# Mutating a minibinder against a TetR/AcrR family regulator

The target was a TetR/AcrR family transcriptional regulator from Propionibacteriales.

Target sequence: MTTASVGRVGKPVKTPKHTRREQAAATRDRVIRAAIEVFAEAGYVGARMTDIAGRAGVAVQTVYFVFHTKGELLQACFDHAILGPDGLPPLQQPFIAEISVAESGRDALAAFVRGNTAILSRAAVIKEVAESAPHEPDAAAVVERSERRRRDGLGQVVDQIAERWGLRPGLDATDATDLLLMLSTSGPFLELRRYGWSEAKYAEWLTDTLTRELLG

Starting binder sequence: MEELIQEAIDVFSAAHEQGLISEQELADYLREVIGKILNGEMDLDQLDARMDRAHTEGYYRAKQ

All structures and binding effects described here were predicted by computation, not measured in a laboratory.

## Round 1: p.Asp52Trp and p.Thr56Asn

Binder Asp52 and Thr56, in helix 3, became tryptophan and asparagine. Their contacts were unknown because the starting design could not be placed reliably on the target. The variant's predicted grip was looser than before. Its placement was also uncertain, leaving the loss unexplained.

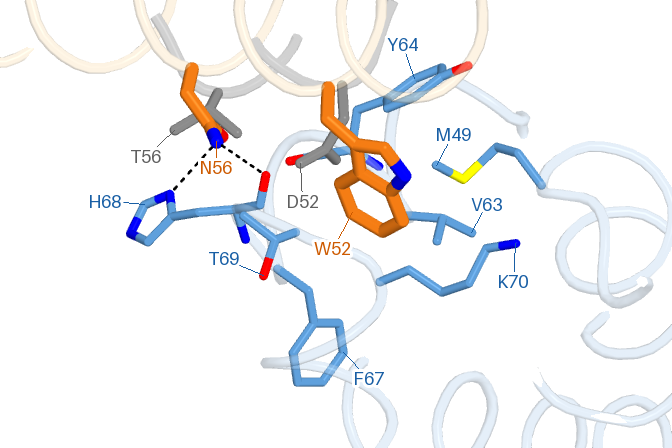
Binder p.Asp52Trp and p.Thr56Asn near target Tyr64, Thr69 and Lys70, with the old binder overlaid on the new pose (old side chains gray, new orange, target residues blue). Only one of the repeated predictions is pictured each time, with dashes for its possible hydrogen bonds; only those that persist from model to model count as bonds in the text.

## Round 2: p.Gln18Val and p.His55Phe

Hydrophobic residues replaced binder Gln18 in helix 1 and His55 in helix 3, neither of which had known partners. Together, these mutations weakened predicted binding. No dependable structure emerged to show why.

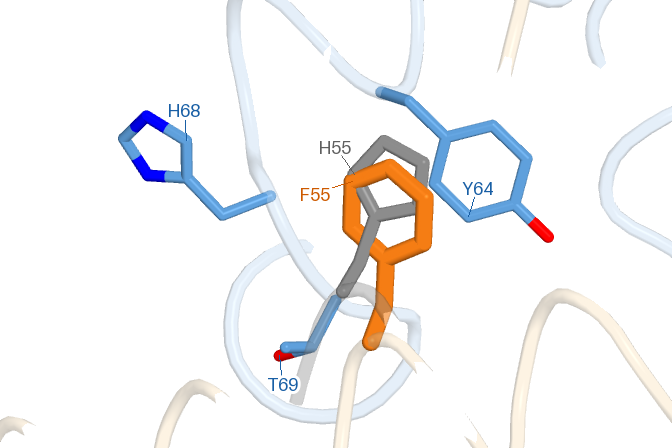
Binder p.His55Phe beside target Tyr64, His68 and Thr69.

## Round 3: p.Asp10Leu and p.Asp52Leu

Leucine replaced binder Asp10 in helix 1 and Asp52, removing negative charges whose surroundings were undefined. The computed outcome was a less stable complex. The binding geometry remained unresolved, and neither mutation could be singled out.

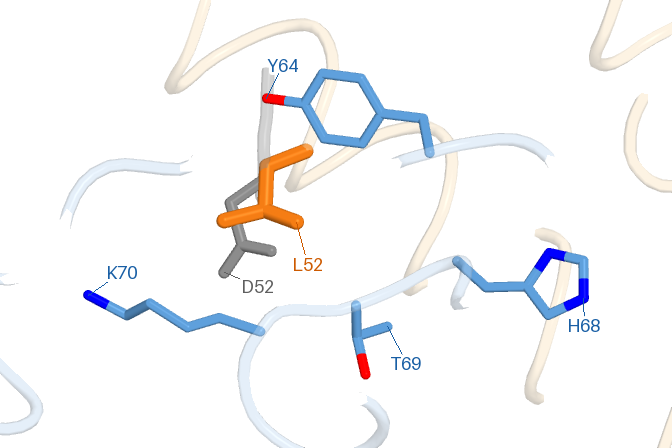
Binder p.Asp52Leu near target Tyr64, His68, Thr69 and Lys70.

## Round 4: p.Asp10Tyr, p.Ala14Pro and p.Tyr59Phe

Binder Asp10 and Ala14 in helix 1 became tyrosine and proline, while Tyr59 in helix 3 lost its hydroxyl. None had established contacts. The variant was predicted to perform worse than the current lead, still the starting design. Proline may have disrupted helix 1, although no reliable complex was available to support this.

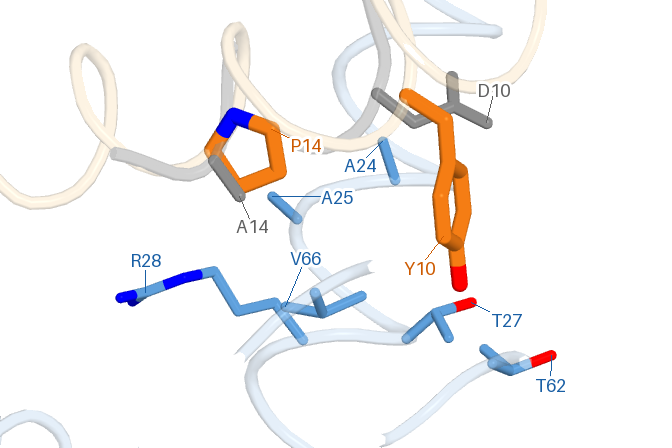
Binder p.Asp10Tyr and p.Ala14Pro near target Ala24, Arg28 and Val66, with the old binder overlaid on the new pose.

## Round 5: p.Gln18Phe, p.Tyr59Gln and p.Tyr60His

Binder Gln18 became aromatic, and Tyr59 and Tyr60 in helix 3 became smaller polar residues. Their original contacts were unknown. The modelled grip on the target loosened. With the variant's position also in doubt, the cause stayed open.

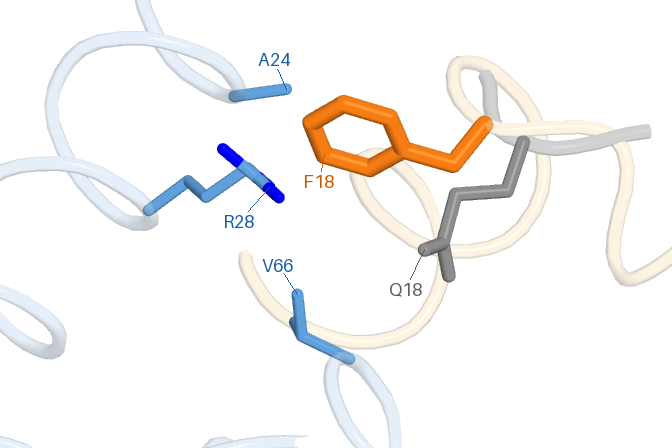
Binder p.Gln18Phe near target Ala24, Arg28 and Val66, with the old binder overlaid on the new pose.

## Round 6: p.Asp52Leu

Binder Asp52, still without assigned partners, became leucine with no accompanying mutation. This weakened predicted binding. No contacts could be trusted, but exchanging this charge for a hydrophobic group was apparently unhelpful in itself.

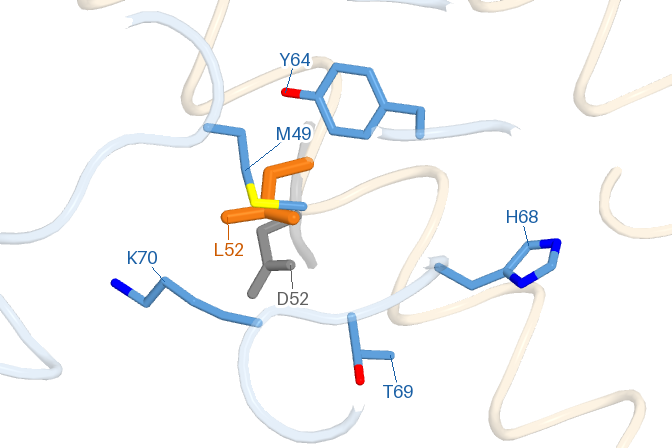
Binder p.Asp52Leu among target Met49, Tyr64 and Lys70.

## Round 7: p.Asp52Asn

Binder Asp52, its contacts undefined, became asparagine, a neutral residue of nearly the same shape. The predicted outcome was a more stable complex, and the variant became the current lead.

The binder now took up a well-defined position. Asn52 lay against target Tyr64, hydrogen-bonded to it through its own backbone, and also hydrogen-bonded to the backbone of target Lys70. Since leucine had removed the charge without benefit, the site probably favored a group both neutral and polar. An amide costs less to bury than a carboxylate and can donate hydrogen bonds as well as accept them.

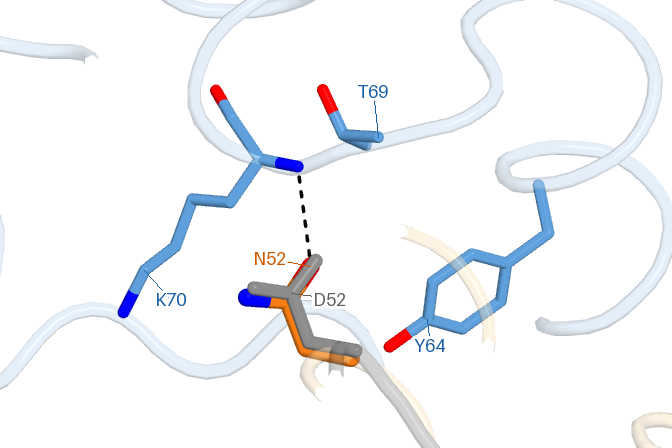
Binder p.Asp52Asn beside target Tyr64, Thr69 and Lys70.

## Round 8: p.Asp48Glu

Binder Asp48 in helix 3 was lengthened to glutamate. It had touched target Arg48 and Met49 and hydrogen-bonded to the backbone of target Met49 and Thr50. The variant was predicted to perform worse than the current lead and could no longer be placed reliably. Because the charge was conserved, the extra methylene probably spoiled the reach to the target backbone.

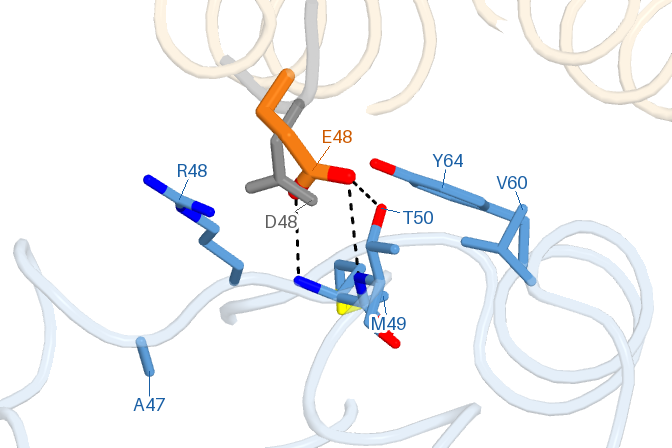
Binder p.Asp48Glu beside target Arg48, Met49 and Thr50.

## Round 9: p.Asp45Ile and p.Asp48Glu

The same glutamate mutation was paired with isoleucine at binder Asp45, a helix 3 residue that had formed a salt bridge with target Arg48. The predicted grip was far looser than the current lead's, with no clear binding geometry. Losing the salt bridge may have compounded the disturbance at binder position 48.

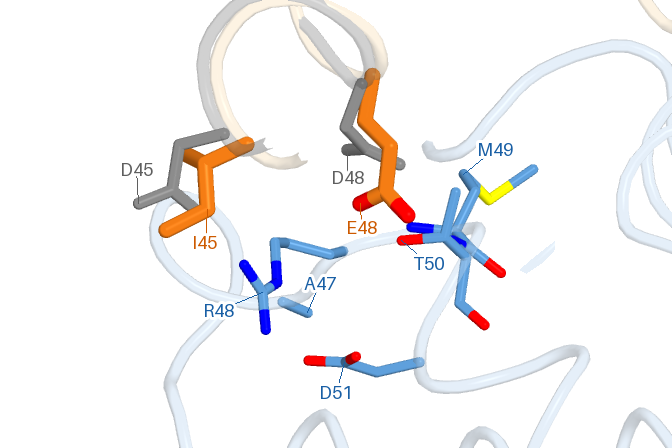
Binder p.Asp45Ile and p.Asp48Glu near target Arg48, Met49 and Thr50, overlaid on the earlier design's pose.

## Round 10: p.Asp10Pro, p.Asp48Pro and p.Tyr59Phe

Prolines replaced binder Asp10, which had touched target Gln61, and binder Asp48, which had bonded to the target backbone. Phenylalanine replaced binder Tyr59, which had rested against target His68, Thr69 and Glu72. These mutations greatly weakened predicted binding and left the placement uncertain. Proline lacks a backbone amide hydrogen, so both helices may have been distorted, in addition to losing their carboxylates at these positions.

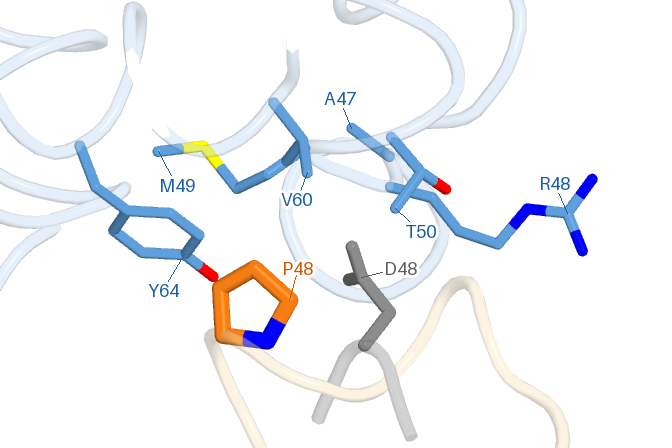
Binder p.Asp48Pro near target Arg48, Met49 and Thr50, overlaid on the earlier design's pose.

## Round 11: p.Asn52Ile and p.His55Lys

Binder Asn52, the partner of target Tyr64 and Lys70, became isoleucine. Binder His55, which had also leaned on that tyrosine, became lysine. The computed outcome was a much less stable complex with no dependable interface. Removing the amide, the ring or both could have accounted for it.

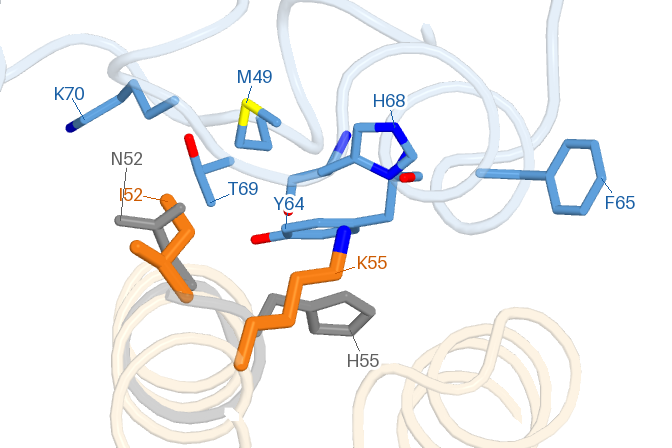
Binder p.Asn52Ile and p.His55Lys near target Tyr64, His68 and Lys70, overlaid on the earlier design's pose.

## Round 12: p.His55Gln

Binder His55, which had lain against target Tyr64, alone became glutamine. In the prediction, the variant performed worse than the current lead, and its orientation was unresolved. A flexible amide was probably a poor substitute for a flat ring beside the tyrosine.

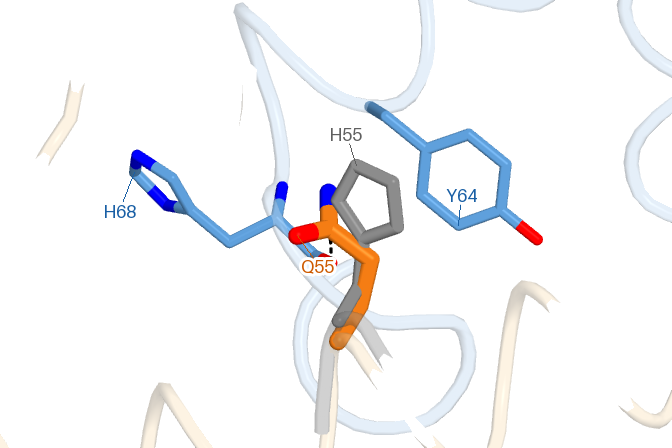
Binder p.His55Gln beside target Tyr64 and His68.

## Round 13: p.Asp45Ser and p.His55Trp

Serine replaced binder Asp45, the salt-bridge partner of target Arg48, and tryptophan replaced binder His55 against target Tyr64. The predicted grip was tighter than before, and both mutations were carried forward.

Ser45 hydrogen-bonded to target Arg48, while Trp55 reached target His68 as well as Tyr64. Elsewhere, binder Asp48 gained a hydrogen bond to target Thr50, and binder Thr56 met target Thr69. The broader ring plausibly improved packing, although neither mutation was tested alone. A ring was no guarantee: phenylalanine had appeared here in round 2, albeit with another mutation and without binder Asn52.

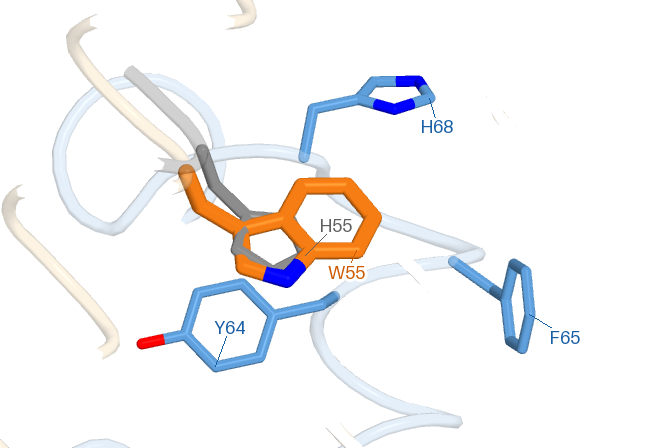
Binder p.His55Trp beside target Tyr64, Phe65 and His68.

## Round 14: p.Glu7Ser, p.Asp10Tyr and p.Leu44Arg

In helix 1, binder Glu7 and Asp10 had touched target Val60 and Gln61, respectively. In helix 3, binder Leu44 had touched target Arg48 and Thr50. Changing them to serine, tyrosine and arginine greatly weakened predicted binding, and no reliable complex remained. The new arginine may have repelled target Arg48, and serine may have been too short to reach target Val60.

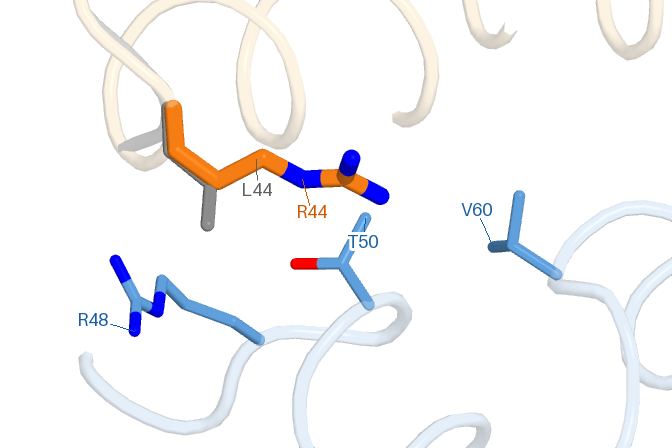
Binder p.Leu44Arg near target Arg48, Thr50 and Val60, overlaid on the earlier design's pose.

## Round 15: p.Leu44Ile and p.Thr56Ser

Binder Leu44, against target Arg48 and Thr50, became isoleucine, and binder Thr56, against target Thr69, became serine. The modelled outcome was a strongly destabilized complex of uncertain geometry. Moving a branch and deleting a methyl group are small changes, so at least one site probably depended on exact shape.

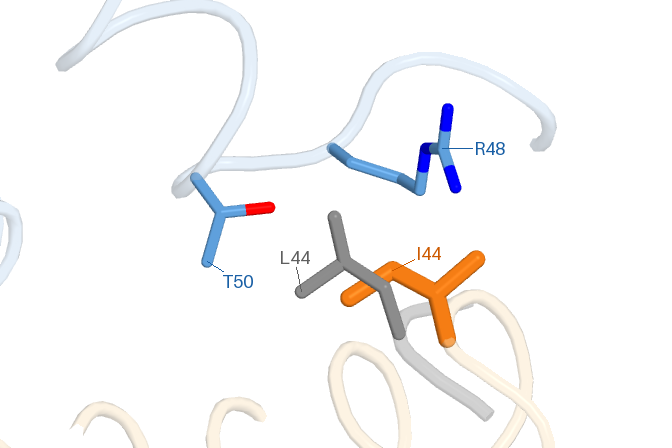
Binder p.Leu44Ile beside target Arg48 and Thr50.

## Round 16: p.Gln6Lys, p.Glu7Met and p.Tyr60Lys

Lysines replaced binder Gln6, a helix 1 residue without a consistent partner, and binder Tyr60, which had touched and hydrogen-bonded to target Asp138. Methionine replaced binder Glu7 against target Val60. The variant was predicted to perform far better than the current lead and took its place.

Met7 contacted target Thr50 as well as Val60, and binder Lys60 formed a salt bridge with target Asp138. Binder Lys6 made no lasting contact. A nonpolar chain beside valine and a positive charge beside aspartate both offered plausible explanations, but the mutations' contributions were not separated.

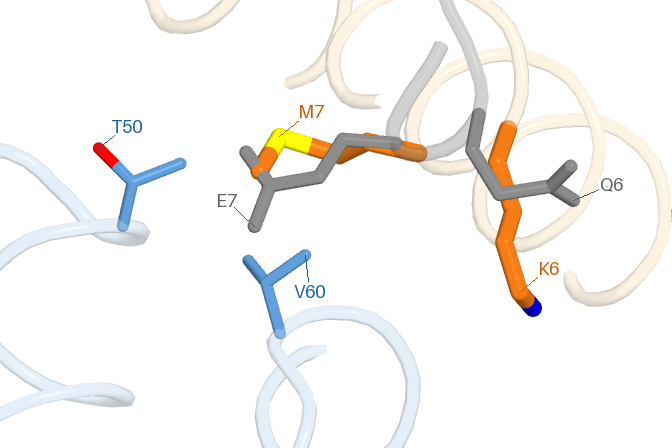
Binder p.Glu7Met and p.Gln6Lys, shown with target Thr50 and Val60.

## Round 17: p.Asp10Leu, p.Asn52Leu and p.Thr56Val

Hydrophobic residues replaced binder Asp10, against target Gln61; binder Asn52, bonded to target Tyr64 and Lys70; and binder Thr56, against target Thr69. The predicted grip was far looser than before, and the binder's position became unclear. Loss of the Asn52 amide was a likely contributor, consistent with earlier hydrophobic mutations there.

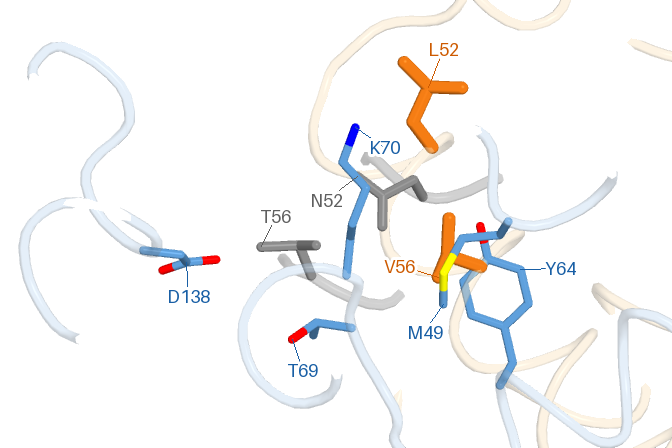
Binder p.Asn52Leu and p.Thr56Val near target Tyr64, Thr69 and Lys70, overlaid on the earlier design's pose.

## The final design

The best design came from round 16 and was predicted to bind far better than the start. It carried p.Gln6Lys, p.Glu7Met, p.Asp45Ser, p.Asp52Asn, p.His55Trp and p.Tyr60Lys.

Final binder sequence: MEELIKMAIDVFSAAHEQGLISEQELADYLREVIGKILNGEMDLSQLDARMNRAWTEGYKRAKQ

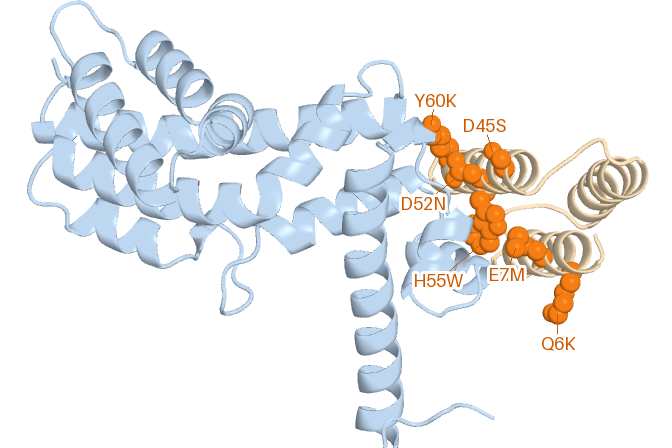
The whole final complex, with the target pale blue, the binder pale orange and side chains that differ from the start as orange spheres.

## What this target wants from a binder

The predictions favored an interface carried mainly by binder helix 3, with short polar side chains meeting the target backbone. Single mutations supported binder Asp48, facing target Met49 and Thr50, and binder Asn52, facing target Lys70. They also suggested a ring at binder position 55 against target Tyr64. Combined mutations favored tryptophan there, along with binder Leu44 against target Thr50, binder Thr56 against target Thr69, and a positive charge at binder position 60 opposite target Asp138. In helix 1, they favored nonpolar Met7 beside target Thr50 and Val60.

Other contacts were never probed individually. Binder Asp10, Val11 and Met51 together covered target Val60, Gln61 and Tyr64, binder Gln18 hydrogen-bonded to the backbone of target Phe65, and binder Tyr59 lay along target His68, Thr69 and Glu72.

In the binder, the predictions disfavored a hydrophobic residue at position 52, a longer acid at 48 and glutamine at 55. Less directly, they argued against helical prolines and against reshaping Leu44 or Thr56.